The target was small ribosomal subunit protein bS6 from Eubacteriales.

Target sequence: MANQYQLITVLNPANGEEAVNSLIESIKSKIESGATIDALDNLGTKHLAYEINDQREGLYLKVVYTADSEFPKEIERVLNITDGVLRYLTVRVSE

Starting nanobody, numbered sequentially along the chain: QVQLQESGGGSVQAGGSLRLSCVASGSSDIVLEEDWYRQAPGKQRELVAGIHFNGDKKYGDFVKGRFTISRDNAKNTVYLQMDSLKPEDTAVYYCAAEYLTYSNSFENYWGHGTQVTVSS

Predicted starting complex, target first:
């Protein structure tokens, strides 16, 4: 039925704190449209080992959510077209 | 507790090839990045290649297309294919990885290294 997932996103901090916070809220709202958020953690800006889209820094956001098995693919599709999202990874929490 | 184990090192003549493997075990934490570094005697450790969790790759400038990093998620193994080896590639090669733990800590782990020796 429903499963728990960990979503890690790397967000572009270059447009400033206010812009990245707005992006975080947008991502939160998109996830809440089809899932229950169990935890949302802003893990802070980290120096990247190599550039992603000419950026050497990324803000790591971790969202733990519960959803039907189809939802992770839908949210990843949305993230692919969301400005400011550099990378993402979804991992199902094992039973 | 993550454990990284390198293998595939050895001696080869210039122009030859080796494939290094790095097997990860011991944790279900999220892998953020996996890298190969090398260190020759009297030199600082330098990045050879890296692979980010989404598959993006990077190489040190000295690689010049001779090495290829890859990952087999089913085996929790990262490979470094080294072709057209030169004596200056002689070094200890280290696997390194960054993990995000369940408790939201960023943790770095290193293997013990494997010797690569390239003779002329």
């Amino acid at each position: 039925m429903a499963n728990q997932y960990q979503l890690i996103t790397v967000l572009n901090p270059a447009n400033g704190e206010e812009a990245v916070n707005s992006l975080i809220e947008s991502i939160k709202s998109k996830i809440e449209s089809g899932a229950t958020i169990d935890a949302l953690d802003n893990l802070g800006t980290k120096h990247l080992a190599y550039e992603i889209n000419d950026q050497r820094e990324g803000l790591y956001l971790k969202v733990v959510y519960t959803a039907d098995s189809e939802f992770p693919k839908e949210i990843e599709r949305v993230l692919n077209i969301t400005d400011g999202v550099l990378r993402y990874l979804t991992v199902r929490v094992s039973e | 507790q993550v454990q990284l184990q390198e293998s595939g090192g050895g001696s080869v003549q210039a122009g030859g090839s080796l494939r290094l493997s790095c097997v990860a075990s011991g944790s279900s934490d999220i892998v953020l990045e996996e890298d190969w570094y090398r260190q020759a005697p009297g030199k600082q450790r330098e990045l050879v290649a890296g692979i980010h969790f989404n598959g993006d790759k990077k190489y040190g400038d000295f690689v010049k297309g001779r090495f290829t990093i890859s990952r087999d998620n089913a085996k929790n193994t990262v490979y470094l294919q080294m072709d057209s080896l030169k004596p200056e590639d002689t070094a200890v090669y280290y696997c390194a990885a960054e993990y995000l733990t369940y408790s939201n800590s960023f943790e770095n782990y290193w293997g013990h290294g494997t010797q690569v020796t390239v003779s002329s």

All structures and binding effects described here were predicted by computation, and none were measured.

By the model's reckoning, the F53Q/F106I variant was a weaker binder than the starting design, which remained the parent sequence. Binder F53 in CDR2 had rested against target V10, R87, Y88 and L89, while F106 in CDR3 had covered target L43, K46 and Y60. The variant could not be placed confidently. Removing two rings from largely hydrophobic patches was a plausible cause, though their effects could not be separated.

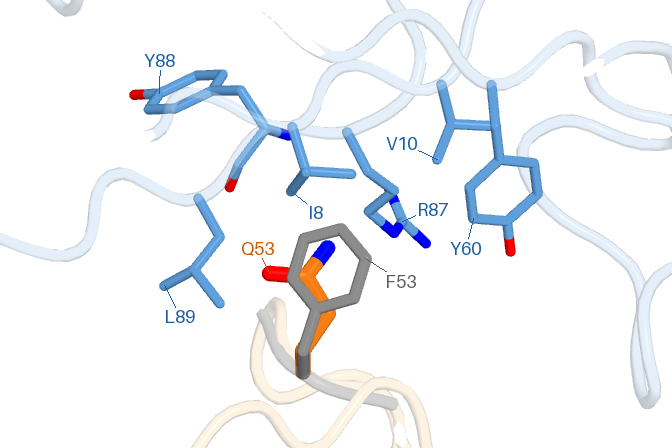
F53Q overlaid on the parent's pose near target V10, R87, Y88 and L89, with the old side chain gray, the new one orange and target residues blue, as in all the close-ups. Only one of the repeated predictions is pictured each time, with dashes for its possible hydrogen bonds; the description keeps to bonds found in a majority of the models.

If tested, F106P should come out behind the parent sequence. This single edit also left no reliable pose. Proline probably could not replace the ring's reach across target L43, K46 and Y60, and it may have distorted CDR3 as well.

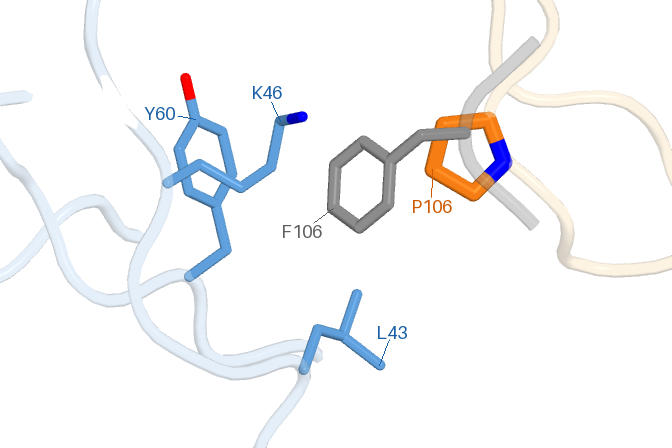
F106P overlaid on the parent's pose beside target L43, K46 and Y60.

Once E33P/T101V was made, the predicted interaction was undermined. Binder E33 in CDR1 had only grazed target A49 and Y50, and T101 in CDR3 had grazed target K62. Such light contacts did not explain why the pose became uncertain, although proline may have strained the backbone.

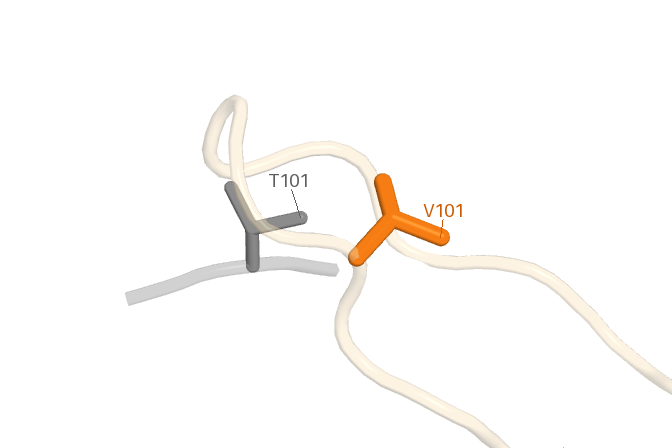
T101V, with no target residue close enough to draw.

H52F/F53M: a better binder in the prediction, and the new parent sequence. In CDR2, F52 lay against target Y50 and R87 just as histidine had. M53 kept target R87, Y88 and L89 but exchanged V10 for I8. A less polar ring beside a flexible hydrophobic chain may have fitted this strand surface better, but neither edit could be credited alone.

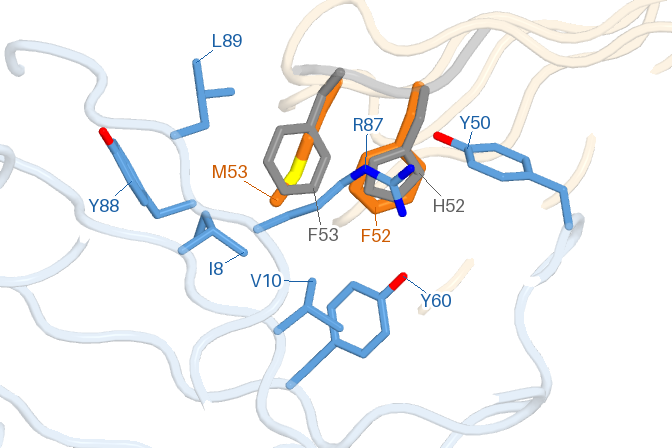
H52F and F53M among target I8, V10, Y50, R87, Y88 and L89.

The model rated D56N/L100F a much weaker binder than the parent sequence and found no convincing pose. Binder D56 in CDR2 had formed a salt bridge with target R87, which neutral asparagine could not reproduce. L100 in CDR3 had fitted against target I8 and L43, where a ring may have been too bulky. Either edit could have been responsible.

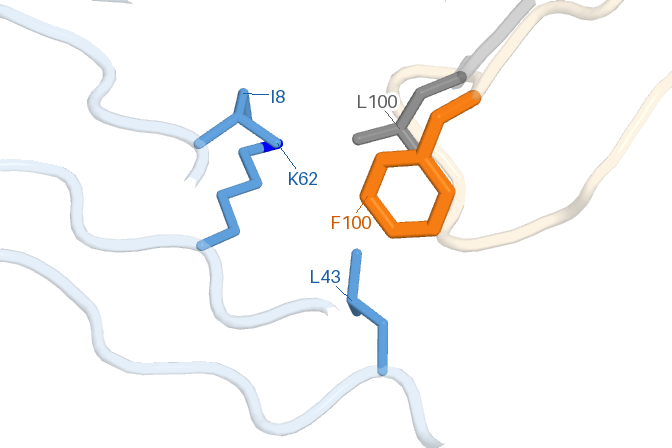
L100F overlaid on the parent's pose near target I8, L43 and K62.

In a test, F52Y/N104Q would be expected to fall far behind the parent sequence. Binder F52 had contacted target Y50 and R87, and N104 in CDR3 had hydrogen bonded to target D41 and K62 while touching L43. No dependable pose remained. The added hydroxyl may have been poorly accommodated, or the longer amide may have overshot its partners.

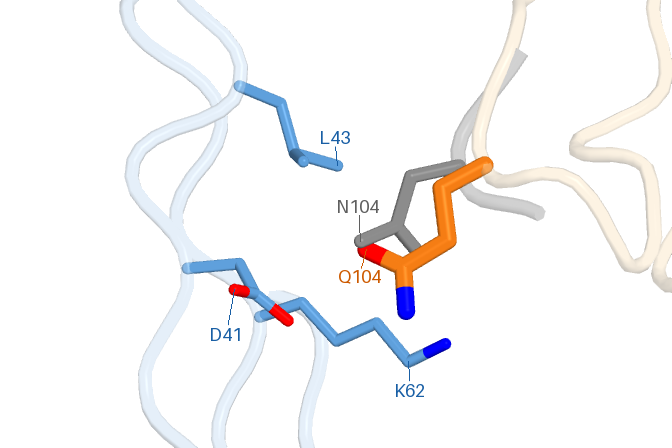
N104Q overlaid on the parent's pose beside target D41, L43 and K62.

With I30Y/E98D in place, the modelled interaction was severely undermined. Binder I30 in CDR1 had leaned on target I8, and E98 in CDR3 had made a salt bridge with target K46. The variant's placement was uncertain, but tyrosine could have crowded the strands, and aspartate, one carbon shorter, could have fallen short of the lysine.

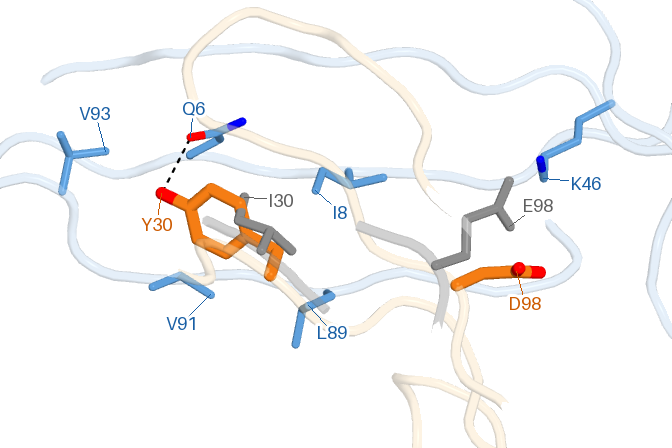
I30Y and E98D with target Q6, I8, K46, L89 and V91.

K58G: a far better binder by prediction, carried forward as the parent sequence. The CDR2 lysine had lain against target Y50, which glycine hardly reached. Elsewhere, binder L32 gained target I8, framework L47 gained A49 and F52 gained L89, while binder I30 lost I8 and M53 lost I8 and Y88. Removing a long, charged side chain apparently let the nanobody settle differently.

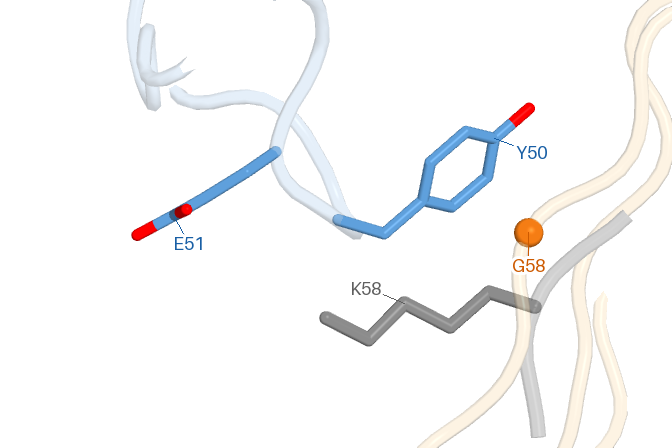
K58G next to target Y50 and E51.

By the model's estimate, I30L/G58A bound about as well as the parent sequence and was not kept. Binder residue 30 moved from target Q6 to I8 and L89, and binder A58 and E33 both settled against target Y50. Meanwhile, binder L32 lost target I8 and L47 lost A49. The hydrophobic gains and losses may simply have cancelled.

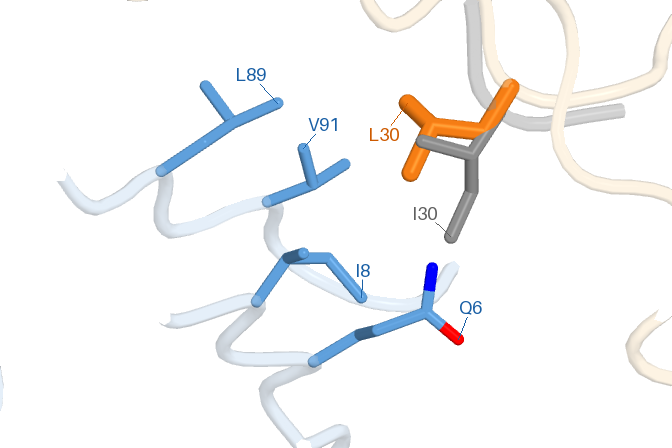
I30L among target Q6, I8, L89 and V91.

Put to a test, G50L should trail the parent sequence. This CDR2 glycine had scarcely met target Y50, whereas leucine pressed against both A49 and Y50. However, three contacts gained with K58G disappeared: binder L32 with target I8, L47 with A49 and F52 with L89. The added bulk probably propped the binder away from its better fit.

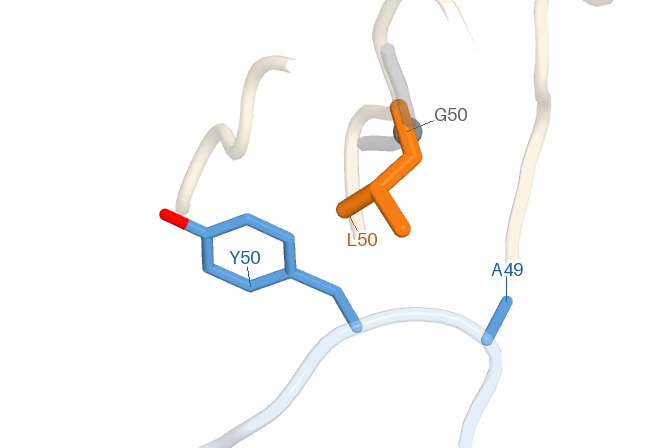
Binder G50L against target A49 and Y50.

After F52W/G58L, the computed interaction was weakened. Binder W52 added target V10 to the R87, Y88 and L89 that phenylalanine had touched, and L58 made firmer contact with target Y50. Binder I30 also gained target I8 and E33 gained packing against Y50, though L47 lost A49. The broader contact did not account for the decline, but renewed bulk at position 58 was one suspect.

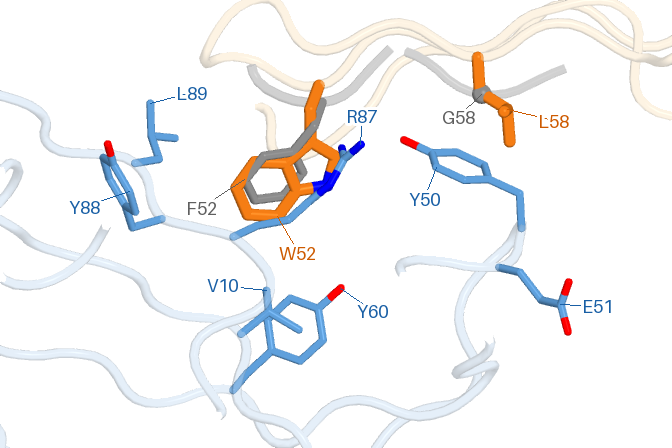
F52W and G58L with target V10, Y50, R87, Y88 and L89.

I30E/E33I: a much worse binder in the model, with no trustworthy pose. Binder I30 had been sitting against target Q6, and E33 had by then formed a hydrogen bond with target Y50. Isoleucine's side chain could not keep that bond, and the new glutamate brought a charge near the hydrophobic strands. Either change might have hurt.

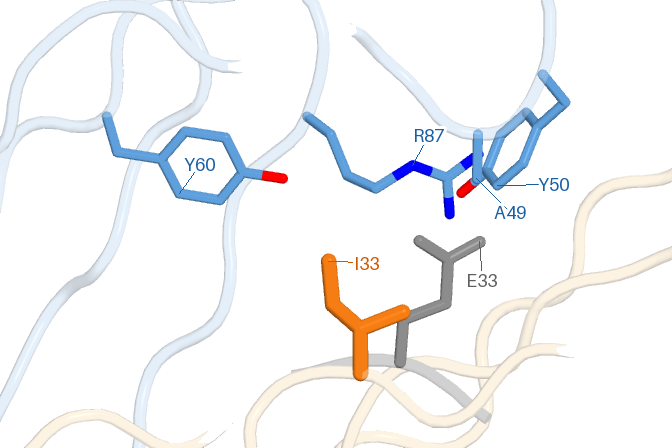
E33I near target A49, Y50, Y60 and R87.

The model judged I30T/V31L a much stronger binder, and it became the parent sequence. Binder T30 hydrogen bonded to target Q6, where isoleucine had merely packed. Its CDR1 neighbor at 31 only brushed target L89 before and after, and binder L32 lost target I8. Pairing a small hydroxyl with the glutamine was the most visible explanation, although V31L could have helped shape the loop.

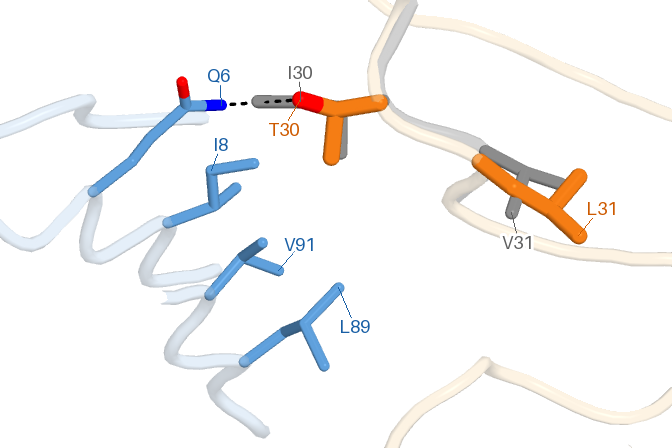
I30T and V31L beside target Q6, I8, L89 and V91.

If tested, F52D should finish well behind the parent sequence. The binder's phenylalanine had spanned target R87 and L89. Aspartate still touched R87, adding a salt bridge to it and a backbone hydrogen bond with target Y50, but lost L89. This single edit suggested that hydrophobic coverage mattered more here than an ion pair, which has to repay the cost of shedding water.

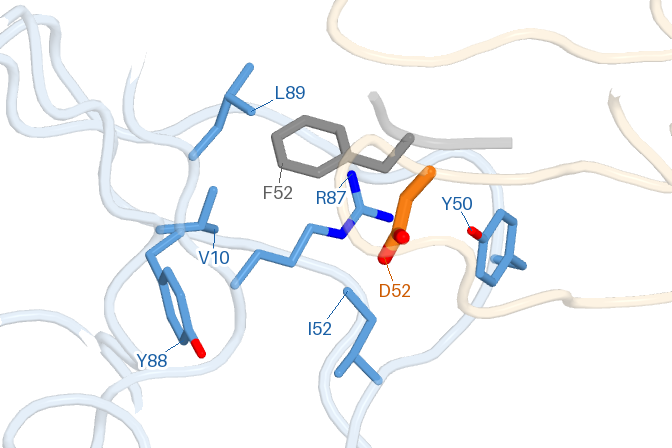
F52D amid target V10, Y50, R87, Y88 and L89.

Once K57H/N104I was introduced, the predicted interaction suffered. Binder residue 57 in CDR2 stayed at the fringe of target Y50. I104 still lay against target D41 and L43 but lacked asparagine's hydrogen bonds to D41 and K62. Those lost bonds were the likelier cause, and binder L32 regaining target I8 did not compensate.

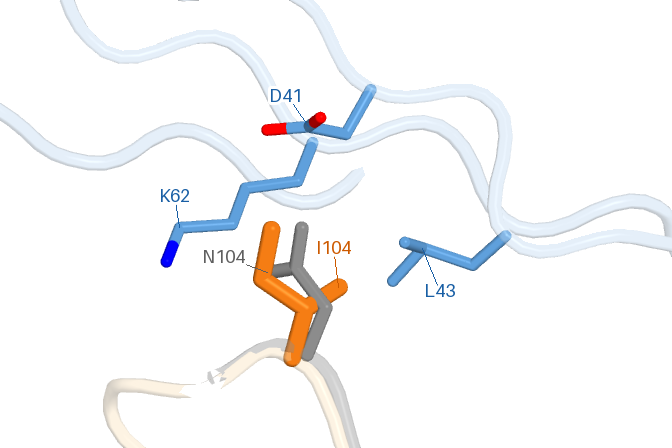
N104I beside target D41, L43 and K62.

G50L/G58P: a far worse binder, according to the prediction. Binder L50 pressed on target Y50, while P58 left that tyrosine and only skimmed target I52 and N53. The salt bridge to target R87 passed from binder E33 to D56, and binder L47 lost target A49. G50L had already hurt in an earlier parent, and proline may have compounded this by constraining the backbone.

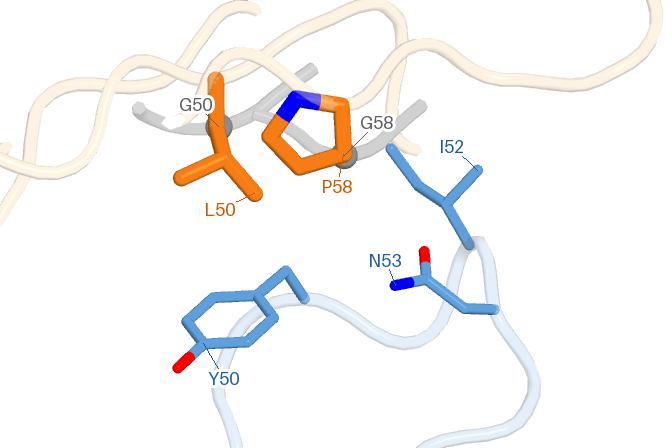
Binder G50L and G58P near target Y50, I52 and N53.

By the model's reckoning, D35S was about as good a binder as the parent sequence, which was retained. The CDR1 aspartate had only just reached target A49, and serine made no consistent contact. Binder L32 picked up target I8, and E33 packed against and hydrogen bonded to target Y50, without a net benefit. Position 35 seemed peripheral.

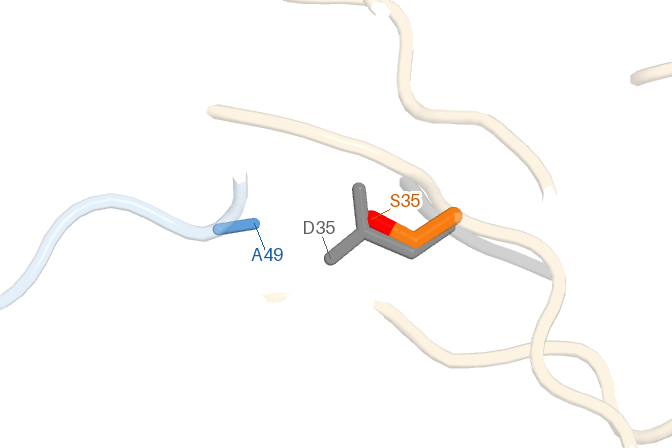
D35S near target A49.

In a test, G50R/N54R would be expected to land far behind the parent sequence. Binder G50 had left space beside target Y50, and N54 in CDR2 had hydrogen bonded to the backbone of target Y88. The variant had no credible pose. Two long, positive side chains could have crowded the interface or been repelled by target R87.

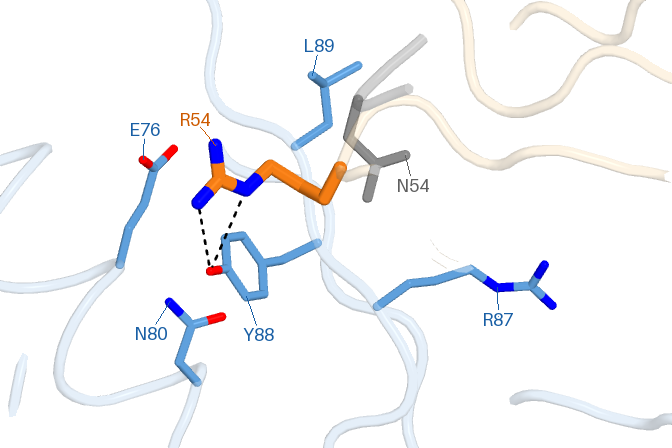
N54R with target E76, N80, R87, Y88 and L89.

The best design overall carried I30T/V31L/H52F/F53M/K58G. It was predicted to bind far better than the starting nanobody and had a confidently modelled interface.

Final sequence: QVQLQESGGGSVQAGGSLRLSCVASGSSDTLLEEDWYRQAPGKQRELVAGIFMNGDKGYGDFVKGRFTISRDNAKNTVYLQMDSLKPEDTAVYYCAAEYLTYSNSFENYWGHGTQVTVSS

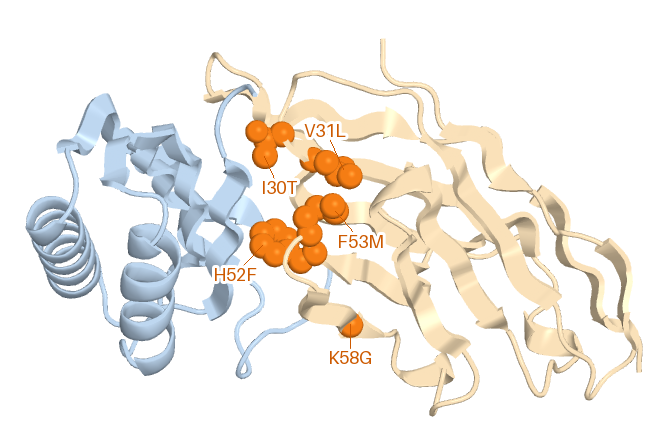
The final complex, with the target pale blue, the binder pale orange and side chains that differ from the start as orange spheres.

Taken together, the predictions favored moderately sized hydrophobic side chains over the target's strands: binder F52 on target R87 and L89, M53 on L89, L100 on I8 and L43, and F106 on L43, K46 and Y60. Around these, they favored well-matched polar partners, with binder T30 bonding to target Q6, N54 to the Y88 backbone and N104 to D41 and K62, while binder E33 and E98 formed salt bridges with target R87 and K46. Many of these positions were only changed in pairs, so their individual importance remained less certain.

Beside the target's A49 and Y50 loop, where binder L47 rested, the predictions favored leaving room, with glycine at binder position 50 and glycine or perhaps alanine at 58. They argued against bulk at those two positions, aspartate in place of the ring at 52, proline at 106 and, more tentatively, any departure from asparagine at 104.